# Exploring a minibinder for a Bacillaceae monooxygenase

The target is an antibiotic biosynthesis monooxygenase from Bacillaceae, or possibly one domain of it. Its site combines helices, strands and loops, with many aromatic side chains among polar and charged ones.

Target sequence: MMKIYLTHGTYHYLKTKKDEFSNELIVLMQNEDQTLLLHETNRNCVFYEPRKYEVLDSEGSFPLKGYVVMNHVPVSEEGRPVFEYRFSKRPGLIDKEPGFIAMRILRPMNSDTYIIITVWHNKQSYQNWQKSNAYEKTHEKRGTLEGVDHYKSFFPRPSYLKTYFITDEDLS

Starting binder, 77 residues: MSKFKSLKDIREELERMLEDVKKNKNYDVEYTLGRASYIFFDFLIAGGSLDEEDREFFDRIFSILFREFLEHKRRNR

Backbone model:
Amino acid sequence: MMKIYLTHGTYHYLKTKKDEFSNELIVLMQNEDQTLLLHETNRNCVFYEPRKYEVLDSEGSFPLKGYVVMNHVPVSEEGRPVFEYRFSKRPGLIDKEPGFIAMRILRPMNSDTYIIITVWHNKQSYQNWQKSNAYEKTHEKRGTLEGVDHYKSFFPRPSYLKTYFITDEDLS
Amino acid sequence: MSKFKSLKDIREELERMLEDVKKNKNYDVEYTLGRASYIFFDFLIAGGSLDEEDREFFDRIFSILFREFLEHKRRNR
Repeated sequence: MMKIYLTHGTYHYLKTKKDEFSNELIVLMQNEDQTLLLHETNRNCVFYEPRKYEVLDSEGSFPLKGYVVMNHVPVSEEGRPVFEYRFSKRPGLIDKEPGFIAMRILRPMNSDTYIIITVWHNKQSYQNWQKSNAYEKTHEKRGTLEGVDHYKSFFPRPSYLKTYFITDEDLS
Repeated sequence: MSKFKSLKDIREELERMLEDVKKNKNYDVEYTLGRASYIFFDFLIAGGSLDEEDREFFDRIFSILFREFLEHKRRNR
């Protein structure tokens, strides 16, 4: 089973770790707040105490430079079968979008938060895709939620995005 | 399968699917659940966020569809 391992740290420490294991698929990612290493392997992770994920779906390869969007989606135990059912039925439509490079869907091994990773040539390519599929912020109720039955909670907390640049340049 | 252009389109399609589930006992349960899951996943890939109102909507939709799917599998075993 292919896995992805994530770890955070200072740029210098993580760059040194990446360079130490040059034969491994390790991606260094950065934004204003943090530096992140991603290790994709079907063997043992080279990081100490990483966050661990199983790769449920994969498209494309990580580039030397790019823009990464990670959508973090908490899912309850009851919601996991529903959330994961989609993956066997997914048509590969996103891989035809201009500027799309790669995608990973990650099942958490020791937590409740799935990660959907998409990788783009640049931020503009992602923004163009996002605008064509944008969530409309107008939230007028359609009357379907009044008198809501006691449904199971599949999505216990809000989702959140983290974005990064793939680059070996120190942006910190 | 056509690509939806907005969340309004997505919500309308899912609500129509739910109405069909409630009134048509011969609908294709696996296809309906698969399509609903695809639509939901496409929303998340686009960077859609799940605020409280969205979570309530999706919890309701998937609770109903998944319950119907499990019942369908039980009857056909």

All structures and binding outcomes here are calculated, and none is measured. Each mutant is made from the running best and compared with it, and every change is in the binder.

## 1. What do Phe62 to Asn and Phe66 to Tyr do?

The predicted effect is strongly negative. In the binder's third helix, Phe62 rests against target Val82 and Phe154, and Phe66 against target Pro81 and Val82. The mutant cannot be placed reliably, perhaps because polar groups suit this greasy patch poorly.

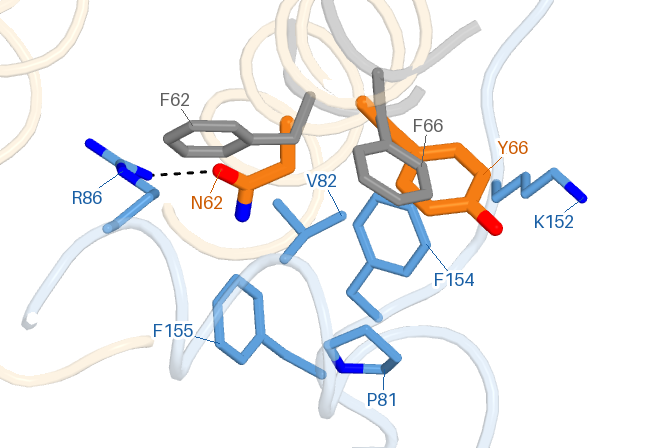
Phe62 to Asn and Phe66 to Tyr near target Pro81, Val82 and Phe154, with old side chains gray, new ones orange and target residues blue. The close-ups each come from a single predicted structure, whose polar contacts are dashed; the text follows the consensus of the predictions, so the two can differ.

## 2. How do Leu44 to Met and Glu56 to Gln fare?

Predicted affinity is essentially unchanged, so the running best stays. In the second helix, Met44 keeps leucine's backbone hydrogen bond to target Asn71 and its contact with Val73, but loses Phe83 and Ile116. Gln56 gains target Leu145, which may compensate.

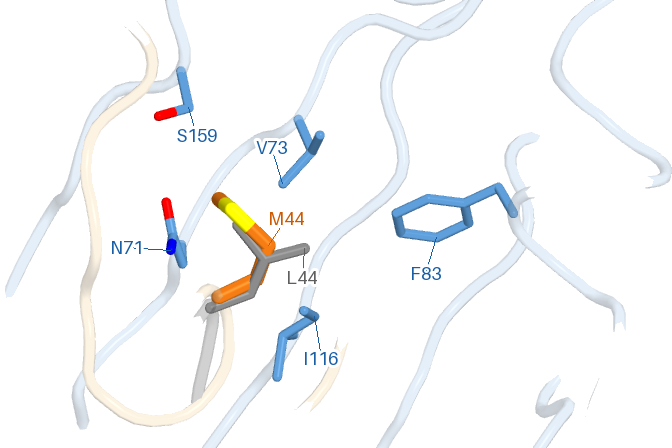
Leu44 to Met beside target Asn71, Val73, Phe83 and Ile116.

## 3. What comes of Tyr38 to Phe with Leu50 to Ala?

The mutant is expected to be a weaker binder. Tyr38 lies against target Pro91, while Leu50, in a binder loop, covers target Phe155 and Ser159. With no dependable model of the complex, neither the lost hydroxyl nor the shortened side chain can be singled out.

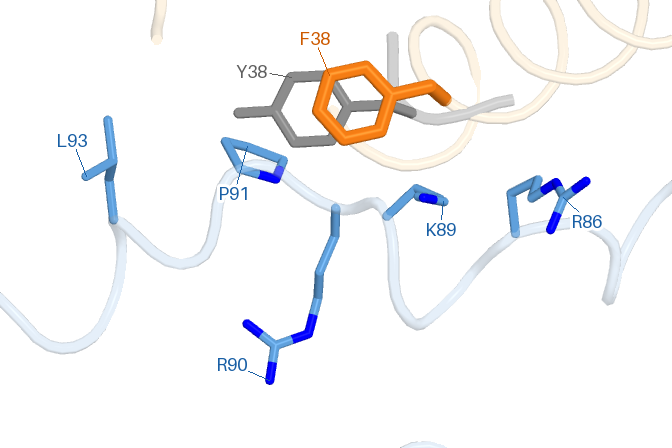
Tyr38 to Phe near target Arg90 and Pro91.

## 4. What does Ser37 to Val do?

It is expected to enhance affinity, and it becomes the running best. Serine in the second helix only grazes target Val82 and Tyr85, whereas valine settles against Tyr85, probably offering the ring a better nonpolar partner. Binder Glu30 also gains a hydrogen bond to that tyrosine.

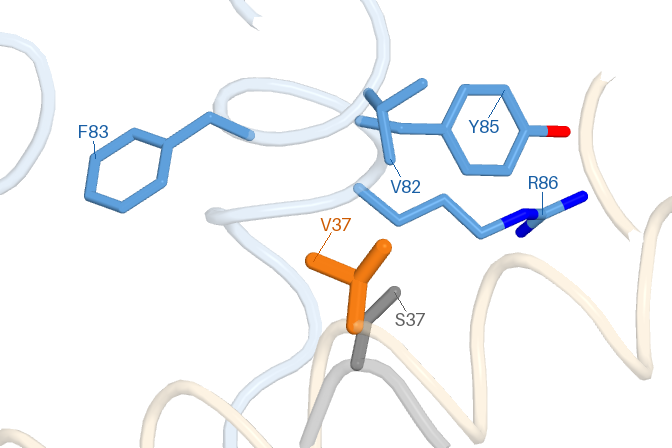
Ser37 to Val beside target Val82 and Tyr85.

## 5. What follows from Lys5 to Glu and Leu44 to Lys?

This pair is far inferior by the score. Lys5 is peripheral, but Leu44 sits among target Val73, Phe83 and Ile116. No trustworthy complex emerges. Since methionine is tolerated at 44, burying a charge there is the likelier cause.

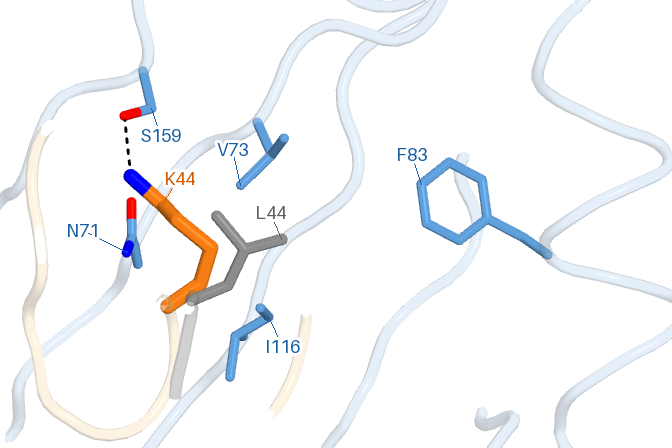
Leu44 to Lys among target Val73, Phe83 and Ile116.

## 6. How about Leu7 to Pro and Leu50 to Trp?

They are expected to reduce affinity. Pro7, in the first helix, trades target Lys137 for Tyr135. Trp50 reaches target Val73 and Pro158 but loses leucine's backbone hydrogen bonding to Ser159. The binder shifts and several contacts with target Tyr135 vanish, possibly through tryptophan's bulk or proline's distortion of the helix.

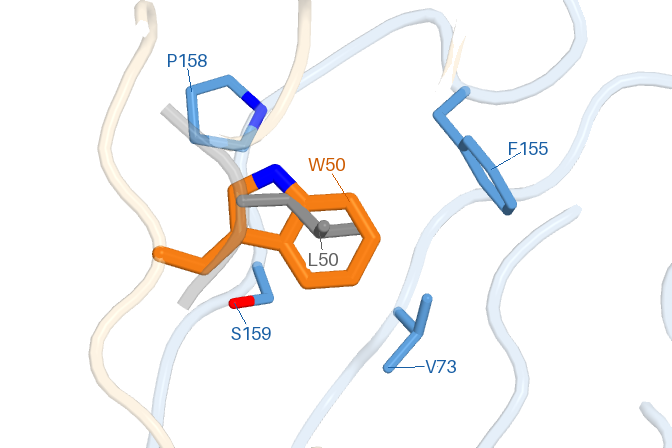
Leu50 to Trp by target Val73, Phe155, Pro158 and Ser159.

## 7. What do Tyr27 to Ala and Ala46 to Asp bring?

The predicted effect is positive, and both are carried forward. Loop position 27 has no lasting target contact either way. Ala46, in the second helix, touches target Tyr135; aspartate adds a hydrogen bond to it and reaches Trp129. That plausibly helps, although binder Asp42 and Glu30 lose hydrogen bonds and neither change is tested alone.

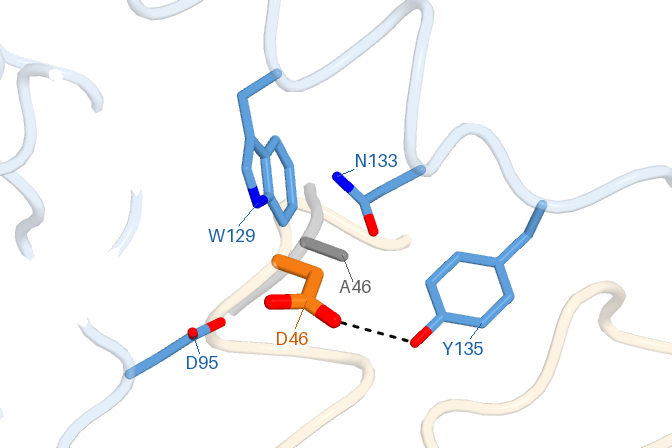
Ala46 to Asp beside target Trp129 and Tyr135.

## 8. What happens with Phe41 to Met and Phe58 to Met?

The mutant is superior by the score and becomes the running best. Met41 keeps target Phe83 and exchanges Val82, Ile105 and Ile116 for Phe87. Met58 retains target Phe155, and binder Glu30 gains a salt bridge to target Arg86. Flexible nonpolar chains may fit these aromatic surfaces better than rigid rings.

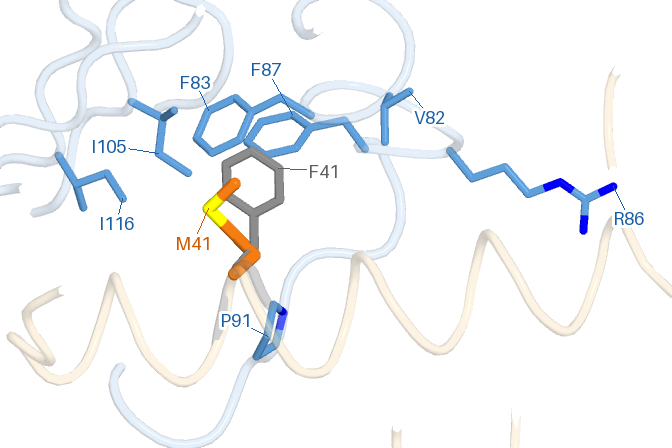
Phe41 to Met among target Phe83, Phe87, Ile105 and Ile116.

## 9. Where do Asp54 to Glu and Arg60 to Tyr lead?

The predicted effect is neutral, and neither is kept. In the third helix, the longer Glu54 loses aspartate's salt bridge to target Lys137. Tyr60 keeps arginine's contact with target Leu145 and adds Thr144, so loss and gain may cancel.

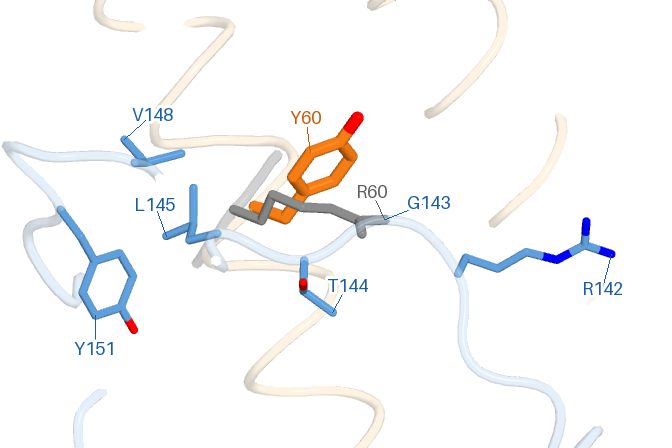
Arg60 to Tyr near target Thr144 and Leu145.

## 10. How do Phe62 to Tyr and Ile64 to Phe compare?

A much weaker binder is expected. Tyr62 keeps the same target partners, Val82, Phe154 and Phe155, while position 64 stays marginal. Binder Asp46 loses its hydrogen bond to target Tyr135. The contacts hardly explain so large a drop, though both tyrosine and the earlier asparagine put a polar group into a nonpolar patch.

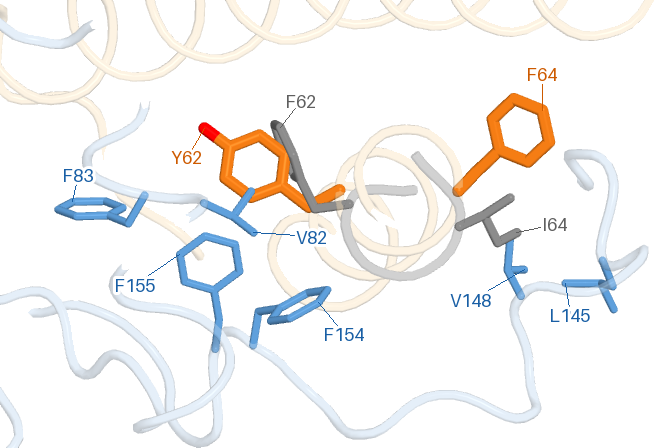
Phe62 to Tyr and Ile64 to Phe near target Val82, Val148, Phe154 and Phe155.

## 11. What results from Tyr38 to Trp and Asp59 to Trp?

They are expected to reduce affinity sharply. Tyr38 lies along target Arg90 and Pro91, and Asp59 hydrogen bonds to the backbone of target Phe154 and Phe155. The mutant's placement is uncertain, but tryptophan cannot accept hydrogen bonds as a carboxylate does, and it may crowd either position.

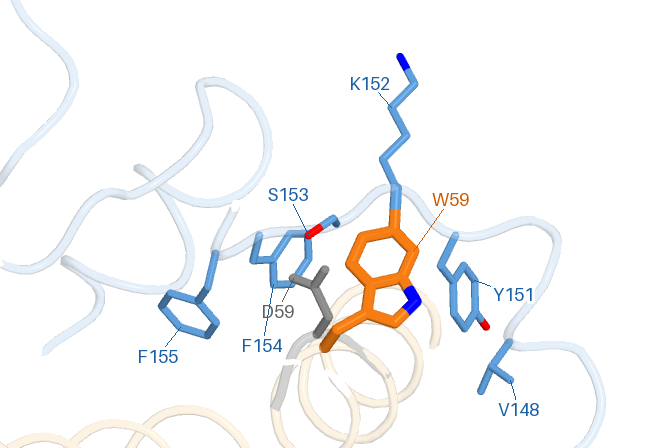
Asp59 to Trp beside target Ser153, Phe154 and Phe155.

## 12. What about Arg11 to Ala and Phe66 to Gln?

The mutant is inferior by the score. Ala11 gives up faint contacts around target Arg142. Gln66 still meets target Val82 but loses Phe154, suggesting that this spot prefers a nonpolar ring.

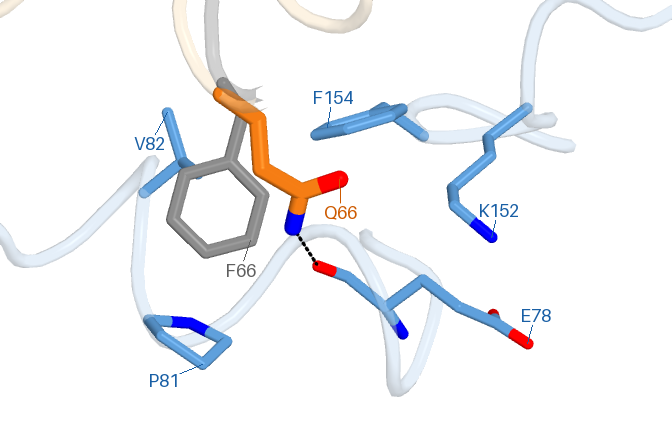
Phe66 to Gln near target Val82 and Phe154.

## 13. What do Ser49 to Thr and Glu53 to Asp do?

A stronger binder is expected, and both join the running best. Loop residue Ser49 only brushes target Ser159. Threonine nestles against target Ser159, Tyr160 and Leu161, with a backbone hydrogen bond to Lys137. Position 53 remains marginal, so the added methyl group is the likelier contributor.

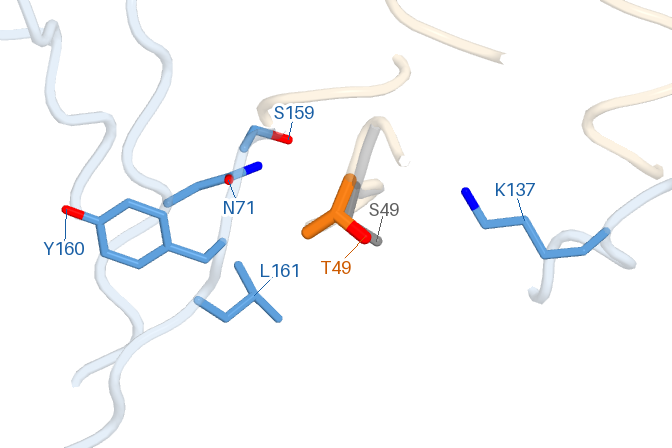
Ser49 to Thr by target Lys137, Ser159, Tyr160 and Leu161.

## 14. How do Thr49 to Asp and Leu50 to Asn fare?

The predicted effect is heavily negative. Thr49 supplies the packing just described, and Leu50 pairs its backbone with target Ser159. No credible binding arrangement is found; more polar side chains may unsettle this closely fitted loop.

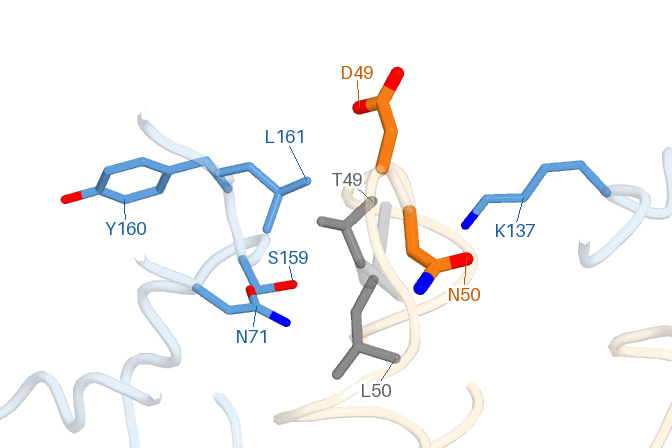
Thr49 to Asp and Leu50 to Asn, laid onto the earlier design's pose, near target Ser159, Tyr160 and Leu161.

## 15. What comes of Gly34 to Leu with Tyr38 to Phe?

This mutant is far inferior by the score. In the second helix, glycine scarcely meets the target, whereas Leu34 presses against target Tyr85, Arg86 and Phe87. Phe38 keeps target Pro91 but swaps Lys89 and Arg90 for Arg86. Binder Glu30 loses its salt bridge to Arg86, perhaps because the new bulk displaces the arginine.

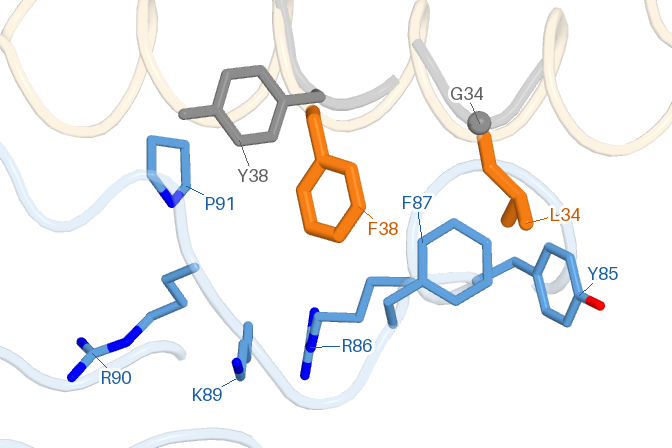
Gly34 to Leu and Tyr38 to Phe near target Tyr85, Arg86, Phe87 and Pro91.

## 16. What does Arg55 to Tyr do?

It is expected to reduce affinity greatly. Like arginine, tyrosine lies along target Phe155 to Pro158 and hydrogen bonds to the backbone there, so local contacts do not explain the result. Elsewhere, binder Leu50 loses its backbone pairing with target Ser159, and binder Glu30 its salt bridge. Arginine's charge or flexibility may matter.

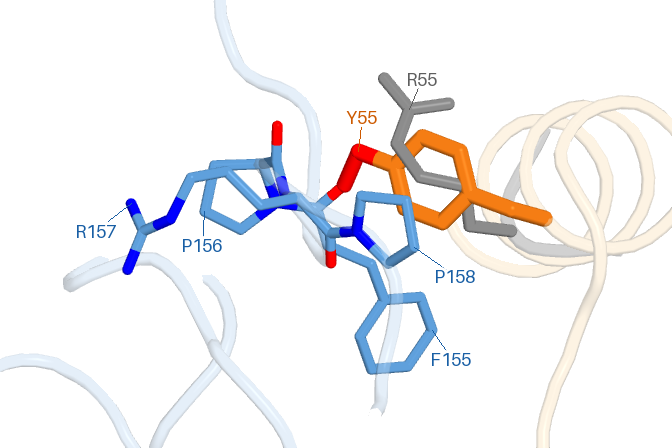
Arg55 to Tyr along target Phe155, Pro156, Arg157 and Pro158.

## Which design is best overall?

Mutant 13 is expected to be a much stronger binder than the start, and its interface is modelled with confidence. It carries Tyr27 to Ala, Ser37 to Val, Phe41 to Met, Ala46 to Asp, Ser49 to Thr, Glu53 to Asp and Phe58 to Met.

Final sequence: MSKFKSLKDIREELERMLEDVKKNKNADVEYTLGRAVYIFMDFLIDGGTLDEDDREFMDRIFSILFREFLEHKRRNR

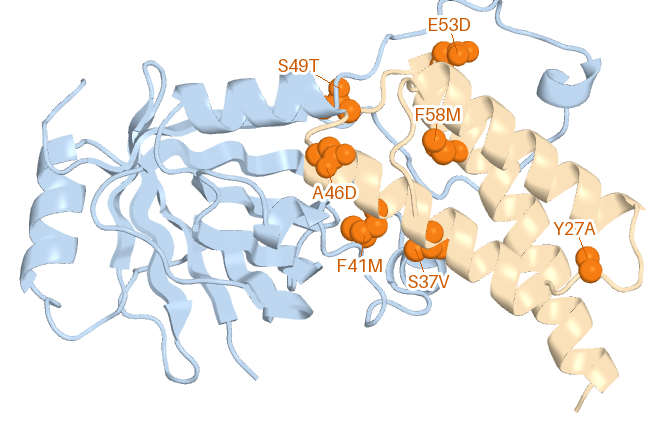
The final complex, with the target pale blue, the binder pale orange and side chains that differ from the start as orange spheres.

## What does this target want from a binder?

The predictions favor a nonpolar core against target Val82, Phe83, Phe154 and Phe155: valine at binder position 37, methionine at 41 and 58, leucine or methionine at 44, and phenylalanine at 40, 62 and 66.

Around that core, they favor binder Asp46 at target Tyr135, Tyr38 at target Pro91, and Arg55 and Asp59 bonded to the target backbone around Phe155. Binder Thr49 and Leu50 fit the loop against target Ser159.

They disfavor polar groups at 44, 62 and 66, added bulk at 34, 50 or 59, and tyrosine at 55. Most of this evidence comes from paired changes; only Ser37 to Val and Arg55 to Tyr are tested alone.